Engineer: This site on the acyl carrier protein of Fructilactobacillus fructivorans mixes greasy side chains with acidic ones, across helices and loops. How does a nanobody cover the hydrophobic part without burying charges that have no partner?

The target sequence is: MDREIVFKKVAEITSNRFKVPVDKVTDDLNFTNDLGADFIDMAGFIVELEDEFGDVFTSENTENISDVSDLVDVIIRDTDPKSKKHISKK

The starting nanobody is: QVQLQESGGGLVQAGGSLRLSCAASGHLTLRTVIGWFRQAPGKEREFVGAILYRIGFTSYADSVKDRFTISRDNAKNTVYLEMNNLKPEDTAVYYCAANNAPGEEVDPPELYDYWGQGTQVTVSS

In silico complex, binder last:
């Protein structure tokens, strides 16, 4: 999936969930430091992301998520059909 | 039901580094939080940090946030606590714990339903 498309979708979901203007959602926007996100915020965010992108947080992903760019990069990697091991069932 | 087993504890000199492992098995969910706690002799169990397991979102106690890092290897169902620049006050038994239904708070130990047996970390001066 194209990075620009993924970023735009992530920015819309971020904007709606954390109630910030979409044009303020940048690659370096930090979920804790800039948005004050707690674990319940992020748990709900994961559900929305998987609704949008499918099963995107697979067993091969070991990177921690701090900012929007971290998230976009993981989604691009995990939505590549060549990278997936198994059909996801949820 | 979740089973947890810590390992990697030991004796280390002040300024040194140590990595603890928390091997998890059983029913982990999309919302599972793994927390690290520690307990020094005669003290209450203290929050060290936590990770929202699925995506690697972390939070740390202020006393450790510049020195400790929590990570995970989803393929091994293992969470790590990397401890750097260790101080004698870091001496404690370290526990990992699991909460499958997190609320807003992650630092109270009573929110965690599953606990490991603990691993001793001793930091000498």
């Amino acid at each position: 999936m194209d990075r620009e498309i993924v970023f735009k979708k992530v920015a819309e979901i971020t904007s709606n969930r954390f109630k910030v203007p979409v044009d303020k959602v940048t690659d370096d926007l930090n979920f804790t430091n800039d948005l004050g996100a707690d674990f319940i915020d992020m748990a709900g965010f994961i559900v929305e992301l998987e609704d949008e992108f499918g099963d995107v947080f697979t067993s091969e992903n070991t990177e921690n998520i701090s900012d929007v760019s971290d998230l976009v990069d993981v989604i691009i990697r995990d939505t590549d059909p060549k990278s997936k091991k198994h059909i996801s069932k949820k | 039901q979740v089973q947890l087993q810590e390992s990697g504890g030991g004796l280390v000199q002040a300024g040194g580094s140590l990595r603890l492992s928390c091997a998890a098995s059983g029913h982990l969910t999309l919302r599972t939080v793994i927390g690290w706690f520690r307990q020094a002799p005669g003290k209450e169990r203290e929050f060290v940090g936590a990770i929202l397991y699925r995506i690697g979102f972390t939070s740390y106690a202020d006393s450790v946030k510049d020195r400790f890092t929590i990570s995970r290897d989803n393929a091994k169902n293992t969470v790590y606590l990397e401890m750097n620049n260790l101080k004698p006050e870091d001496t404690a038994v370290y526990y990992c714990a699991a909460n499958n239904a997190p609320g807003e708070e992650v630092d109270p130990p009573e929110l965690y339903d599953y606990w490991g047996q603990g691993t001793q970390v001793t930091v000498s001066s």

Analyst: Every structure here, and every verdict on whether binding rises, falls or holds, comes from computation rather than measurement. Numbering is sequential along each chain and follows no antibody scheme.

In the starting model, binder Val33, Ala50, Leu52, Phe57, Ser59 and Val106 gather around target Phe39. Binder Ile55 lies against target Ile46, Phe57 and Ile65, while framework residues hydrogen-bond to a target loop.

Engineer: What does Leu52Arg + Gly56Leu + Pro102Ser + Val106Tyr do to the binder?

Analyst: It is predicted to weaken binding, and the mutant has no reliable placement. In CDR2, Leu52 originally touches target Phe39, Met42 and Ile46, and Gly56 makes a backbone hydrogen bond with target Ile65. A charge in that oily patch may be costly, though no substitution is isolated.

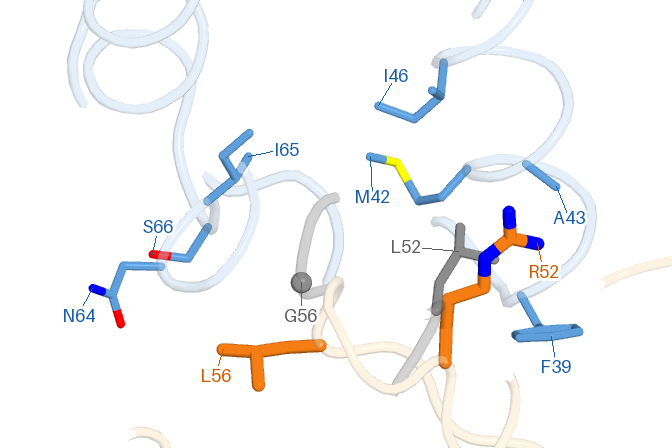
Leu52Arg and Gly56Leu near target Phe39, Met42, Ile46 and Ile65, with old side chains gray, new ones orange and target residues blue. In every panel, a dashed line is a polar contact in that particular model; the description keeps to bonds found in a majority of the models.

Engineer: And Leu30Tyr + Arg54Trp + Val106Ile, again from the starting design?

Analyst: That is predicted to be very harmful. The original residues meet target Glu50, Phe57 and Phe39, respectively, and Arg54 also hydrogen-bonds to the target backbone. Larger rings may fit poorly here, but the new contacts are too uncertain to tell.

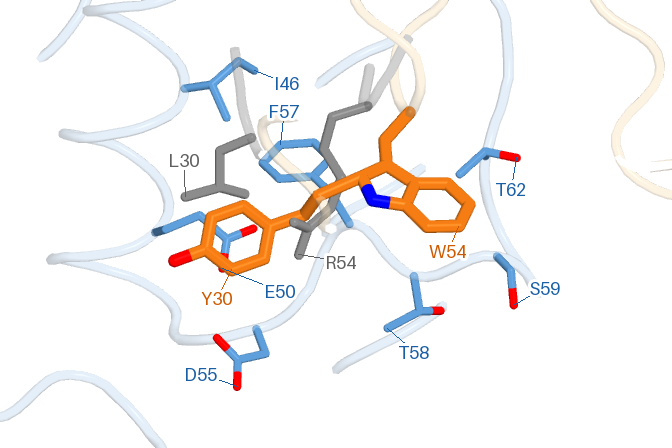
Arg54Trp and Leu30Tyr beside target Ile46, Glu50 and Phe57.

Engineer: What about Leu52Trp + Val106Trp?

Analyst: Predicted binding weakens sharply, and no dependable arrangement emerges. Binder Leu52 in CDR2 and Val106 in CDR3 both rest on target Phe39, so two tryptophans could crowd that ring.

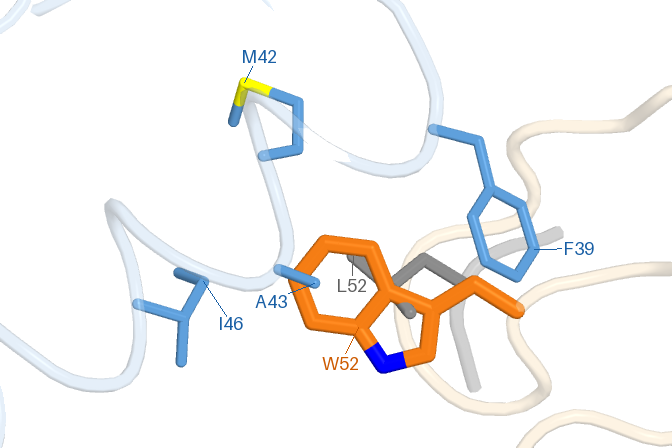
Leu52Trp with target Phe39, Met42, Ala43 and Ile46.

Engineer: How does Ala50Asn + Leu52Val + Ile55Met fare?

Analyst: It is predicted to weaken binding greatly. All three CDR2 positions originally cover hydrophobic target residues. Asparagine brings a polar amide toward target Phe39, valine shortens the reach, and methionine adds flexibility. Any of these might matter, but the mutant's placement is unresolved.

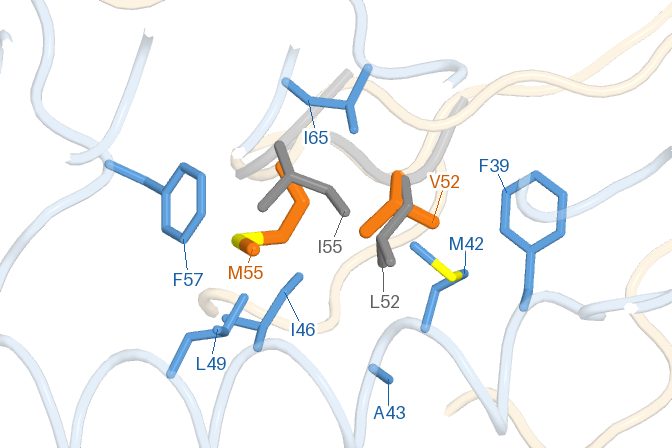
Ile55Met and Leu52Val, overlaid on the earlier pose, near target Phe39, Ile46 and Ile65.

Engineer: What happens with Val33Pro + Phe57Gly + Thr58Val + Pro102Ala?

Analyst: The set is predicted to be very harmful, with no trustworthy complex. Glycine removes the binder ring that covers target Asp38, Phe39 and Met42, while proline constrains CDR1 where Val33 meets target Phe39. Lost packing and altered loop shape are both plausible causes.

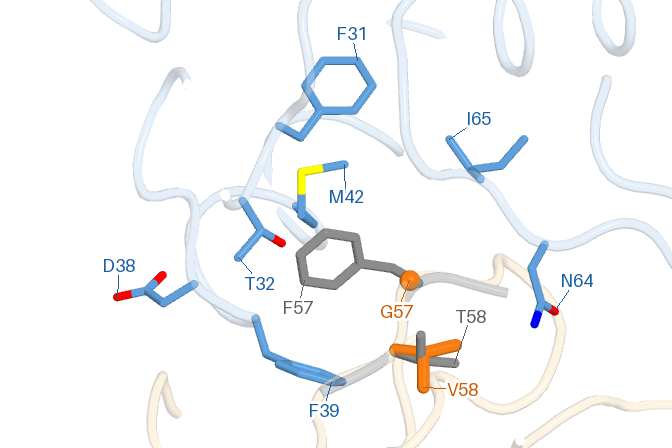
Phe57Gly and Thr58Val, overlaid on the earlier pose, with target Asp38, Phe39, Met42 and Asn64.

Engineer: And Arg31Ser + Leu52Val + Arg54Tyr + Phe57Tyr?

Analyst: Binding is expected to be much weaker. Binder Arg31 only grazes target Ala43, but the other three make firmer contacts. Shortening Leu52 or adding a hydroxyl to binder Phe57 could disturb the fit around target Phe39 and Met42, although the model settles on no new geometry.

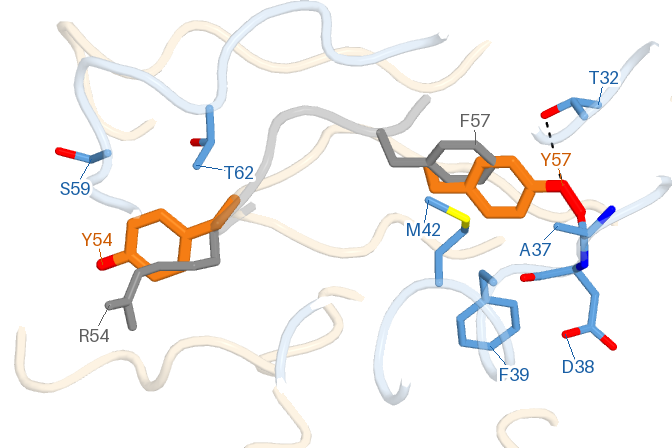
Phe57Tyr and Arg54Tyr near target Asp38, Phe39, Met42 and Thr62.

Engineer: What of Arg31Tyr + Ile55Val + Thr58Glu?

Analyst: It is predicted to be strongly harmful, and its contacts cannot be assigned. Valine trims the side chain lying on target Ile46, Phe57 and Ile65. Glutamate replaces a binder threonine that skims target Phe39 and Asn64, and its charge may be unwelcome near an acidic protein.

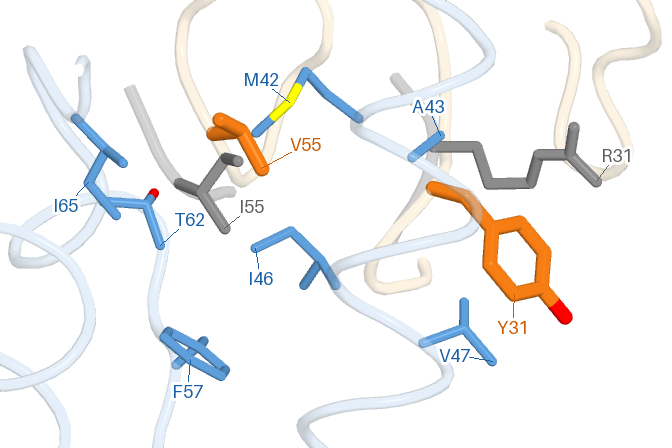
Ile55Val and Arg31Tyr with target Ala43, Ile46, Phe57 and Ile65.

Engineer: How about Ile55Leu + Ser59Pro + Gly103Asp?

Analyst: This is predicted to weaken binding severely, leaving the docking uncertain. Binder Ser59 originally sits against target Phe39, and Gly103 brushes target Ile40. Proline removes a backbone hydrogen-bond donor and aspartate adds negative charge, so the milder leucine swap need not be responsible.

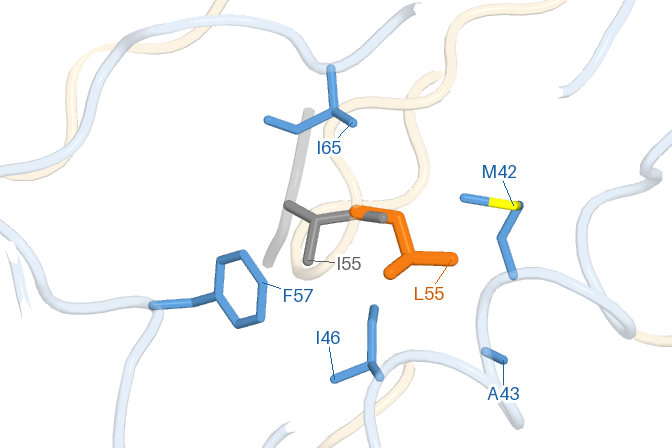
Ile55Leu, overlaid on the earlier pose, beside target Ile46, Phe57 and Ile65.

Engineer: What follows from Val33Trp + Ile51Glu + Arg54Asp + Gly56Val?

Analyst: A large loss of binding is predicted. Binder Arg54 and Gly56 originally hydrogen-bond to the backbone of target Phe57 and Ile65. Two new carboxylates may repel the target, and tryptophan may crowd its Phe39, but there is no clear pose to check.

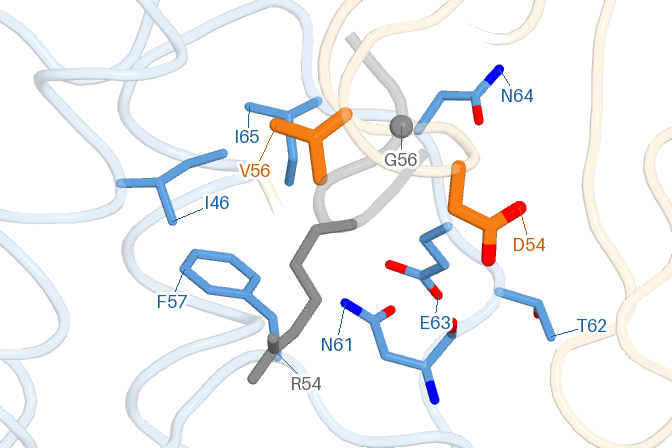
Arg54Asp and Gly56Val, overlaid on the earlier pose, near target Phe57, Asn64 and Ile65.

Engineer: And Leu28Phe + Asn100Arg + Pro102Thr?

Analyst: It is predicted to strengthen binding. None of the old residues holds a steady contact. Now Arg100 in CDR3 forms a salt bridge with target Glu50, while Thr102 grazes target Val47 and binder Phe28 stays unengaged. Binder Arg31 also settles against that glutamate. Charge pairing is the likeliest explanation, though it is not isolated. All three carry forward into the best design so far.

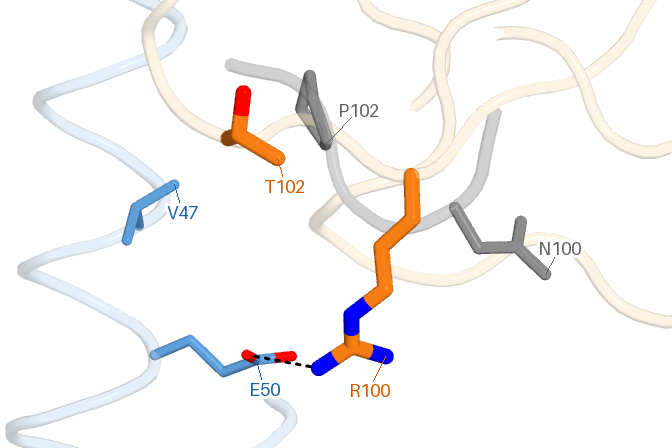
Asn100Arg and Pro102Thr near target Val47 and Glu50, with the old binder overlaid on the new pose.

Engineer: On that design, what does Arg54Phe + Glu104Tyr do?

Analyst: The pair is predicted to be helpful, and both are kept. Binder position 54 leaves target Phe57 to lie along target Thr58, Ser59, Glu60, Thr62 and Ile65, making a backbone hydrogen bond with Ile65. Position 104 only brushes target Ile40 either way. In CDR1, Leu30 loses packing, but Phe28 and Leu30 gain backbone bonds to target Thr58 and Val56.

The contacts point toward Phe54. Still, tryptophan and tyrosine there belong to earlier losing mutants, so an aromatic ring is no guarantee.

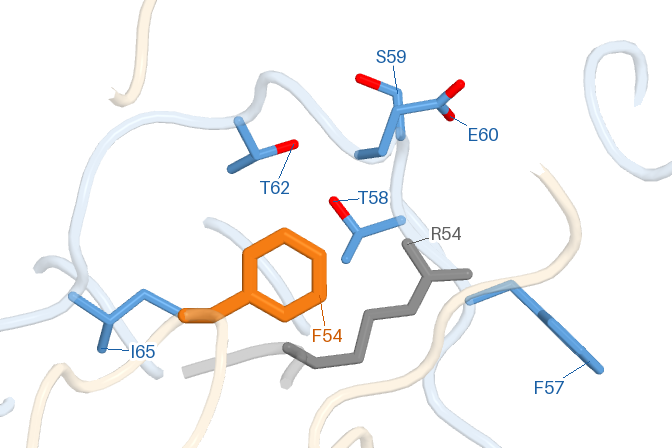
Arg54Phe with target Phe57, Thr58, Glu60, Thr62 and Ile65.

Engineer: What about Phe28Leu + Phe54Val?

Analyst: It is predicted to weaken binding. Binder Val54 keeps only target Thr58, losing the wider packing and the bond to target Ile65. Binder Leu28 gives up the backbone bond to target Thr58 and the contact with target Glu60. CDR1 gains other contacts, but these apparently cannot replace what the rings provide.

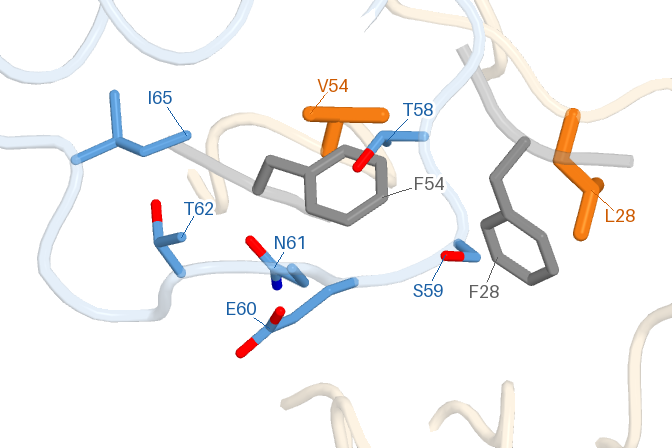
Phe54Val and Phe28Leu beside target Thr58, Glu60 and Ile65.

Engineer: And Phe28Leu + Phe54Ala + Ile55Leu + Arg100Leu?

Analyst: That mutant is predicted to be very harmful. Binder Leu100 cannot make the salt bridges that arginine now forms with target Glu50 and Asp55, and binder Ala54 reaches only target Thr58. The binder's Leu55 keeps the same partners, and its Leu28 retains the backbone bond. Losing both charge pairing and loop coverage probably explains the drop.

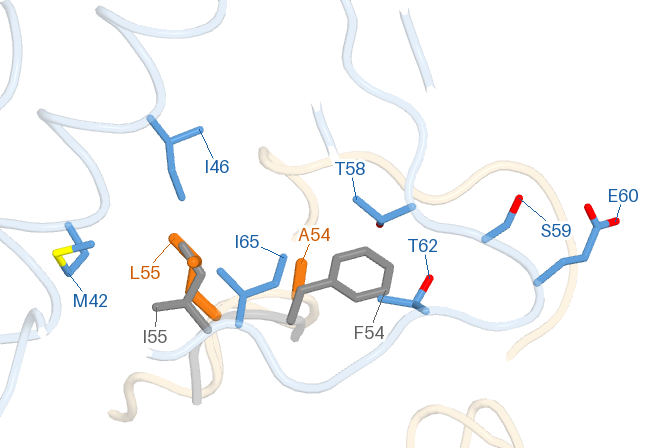
Phe54Ala and Ile55Leu near target Met42, Ile46, Thr58 and Ile65.

Engineer: How does Phe28Tyr + Gly103Val compare?

Analyst: Its predicted binding is far weaker than that of the best design so far. Binder Tyr28 keeps the backbone bond to target Thr58 but leaves target Glu60, while binder Val103 gains packing against target Gly44 and Val47. These contacts do not explain so large a loss.

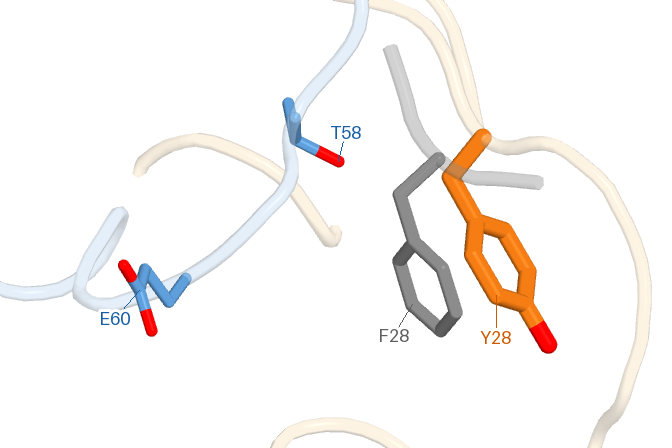
Phe28Tyr with target Thr58 and Glu60.

Engineer: What happens with Gly26Asp + Leu30Met + Thr58Val?

Analyst: It is predicted to be harmful. Binder Met30 spreads over target Ile46, Leu49, Glu50, Asp55 and Val56, yet CDR1 loses its backbone bonds to target Val56 and Thr58. Binder Asp26 loses a light touch on target Glu60, perhaps through repulsion, and binder Val58 still skims target Phe39. The wider packing may come at the expense of backbone alignment.

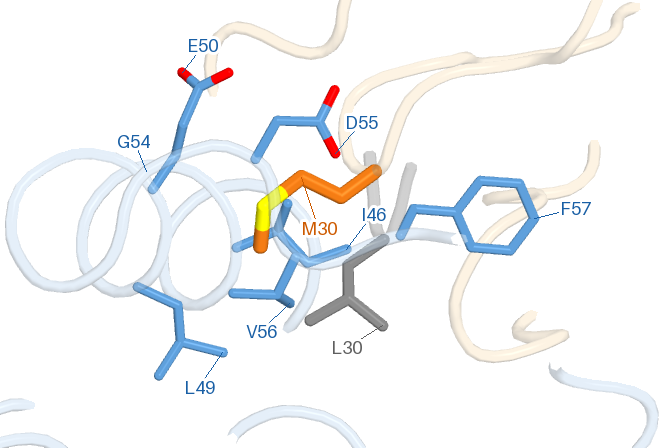
Leu30Met among target Ile46, Leu49, Glu50, Asp55 and Val56.

Engineer: What of Ile51Val + Gly103Tyr + Tyr104Glu + Tyr112Trp?

Analyst: The combination is predicted to strengthen binding and becomes the best design so far. In CDR3, Tyr103 lies against target Gly44 and Val47, which glycine only grazed. Binder Val51 still just brushes target Phe39, and binder Glu104 and Trp112 have no lasting contact. In CDR2, Tyr53 gains a hydrogen bond to target Asn61, and Ile55 trades target Ile46 for Phe31.

A flat ring may suit the helix surface left open by target Gly44. Valine reaches the same partners in a losing mutant, however, so touching them is not sufficient.

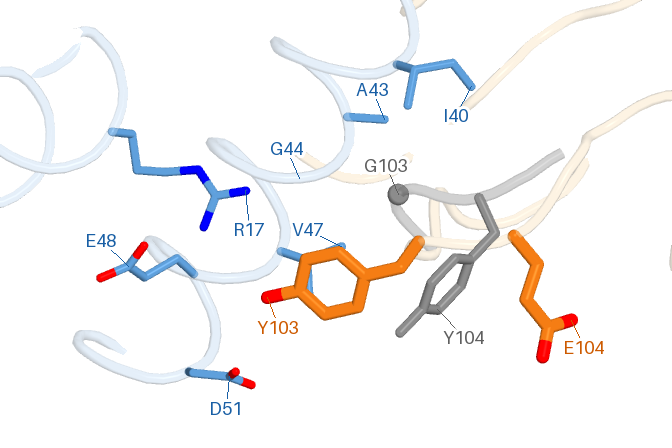
Gly103Tyr and Tyr104Glu near target Ile40, Gly44 and Val47.

Engineer: And Val51Ile + Phe54Ala + Ile55Phe + Thr102Asp?

Analyst: Weaker binding is predicted. Binder Ala54 keeps the backbone bond to target Ile65 but loses the packing on target Thr58, Asn61, Glu63 and Ile65. Binder Phe55 adds target Ile46, and binder Arg31 gains a salt bridge with target Glu50, while positions 51 and 102 remain marginal. Those gains seem not to offset the missing ring and CDR1's lost contacts with target Asn61.

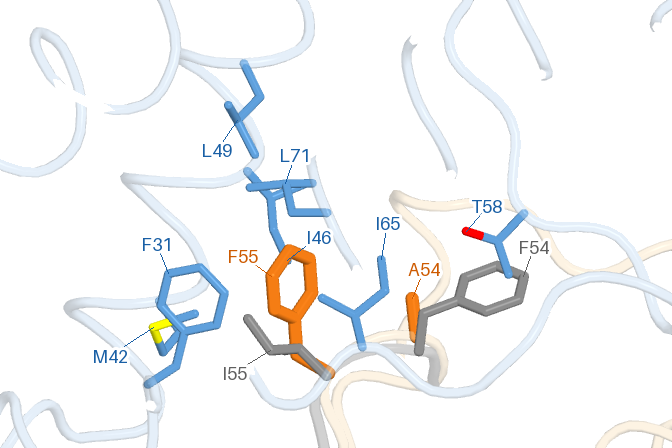
Ile55Phe and Phe54Ala with target Phe31, Met42, Ile46, Thr58 and Ile65.

Engineer: Which design is best overall?

Analyst: It carries Leu28Phe + Ile51Val + Arg54Phe + Asn100Arg + Pro102Thr + Gly103Tyr + Tyr112Trp, with position 104 back to glutamate. It is predicted to bind far better than the start, and its interface is modelled with confidence.

Its sequence is: QVQLQESGGGLVQAGGSLRLSCAASGHFTLRTVIGWFRQAPGKEREFVGAVLYFIGFTSYADSVKDRFTISRDNAKNTVYLEMNNLKPEDTAVYYCAANRATYEEVDPPELWDYWGQGTQVTVSS

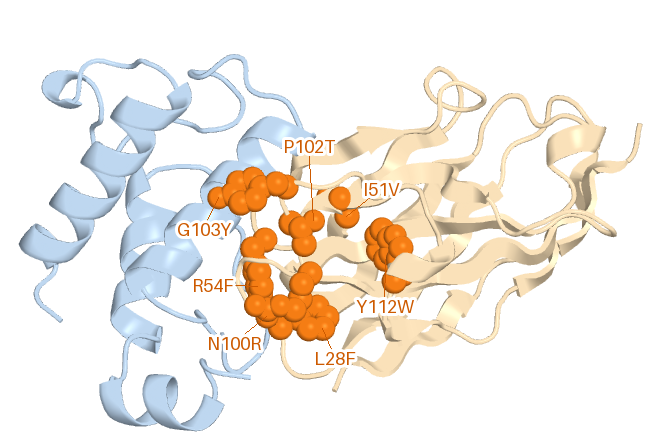
The whole final complex, with the target pale blue, the binder pale orange and side chains that differ from the start as orange spheres.

Engineer: So what does this target want from a binder?

Analyst: The predictions favor a close, mostly hydrophobic fit around target Phe39 and Met42, built from binder Val33, Ala50, Leu52, Ile55, Phe57, Ser59 and Val106. They favor phenylalanine at binder positions 28 and 54 along the target loop from Thr58 to Ile65, with binder Leu30 pairing its backbone with target Val56. In CDR3, they favor arginine at 100 for target Glu50 and Asp55 and, more tentatively, tyrosine at 103 over target Gly44 and Val47.

They disfavor mutants that put charge, much more bulk or proline around target Phe39, add acids to CDR2, shrink binder Phe54 or remove binder Arg100. Because the substitutions come in groups, each single-position preference remains an inference.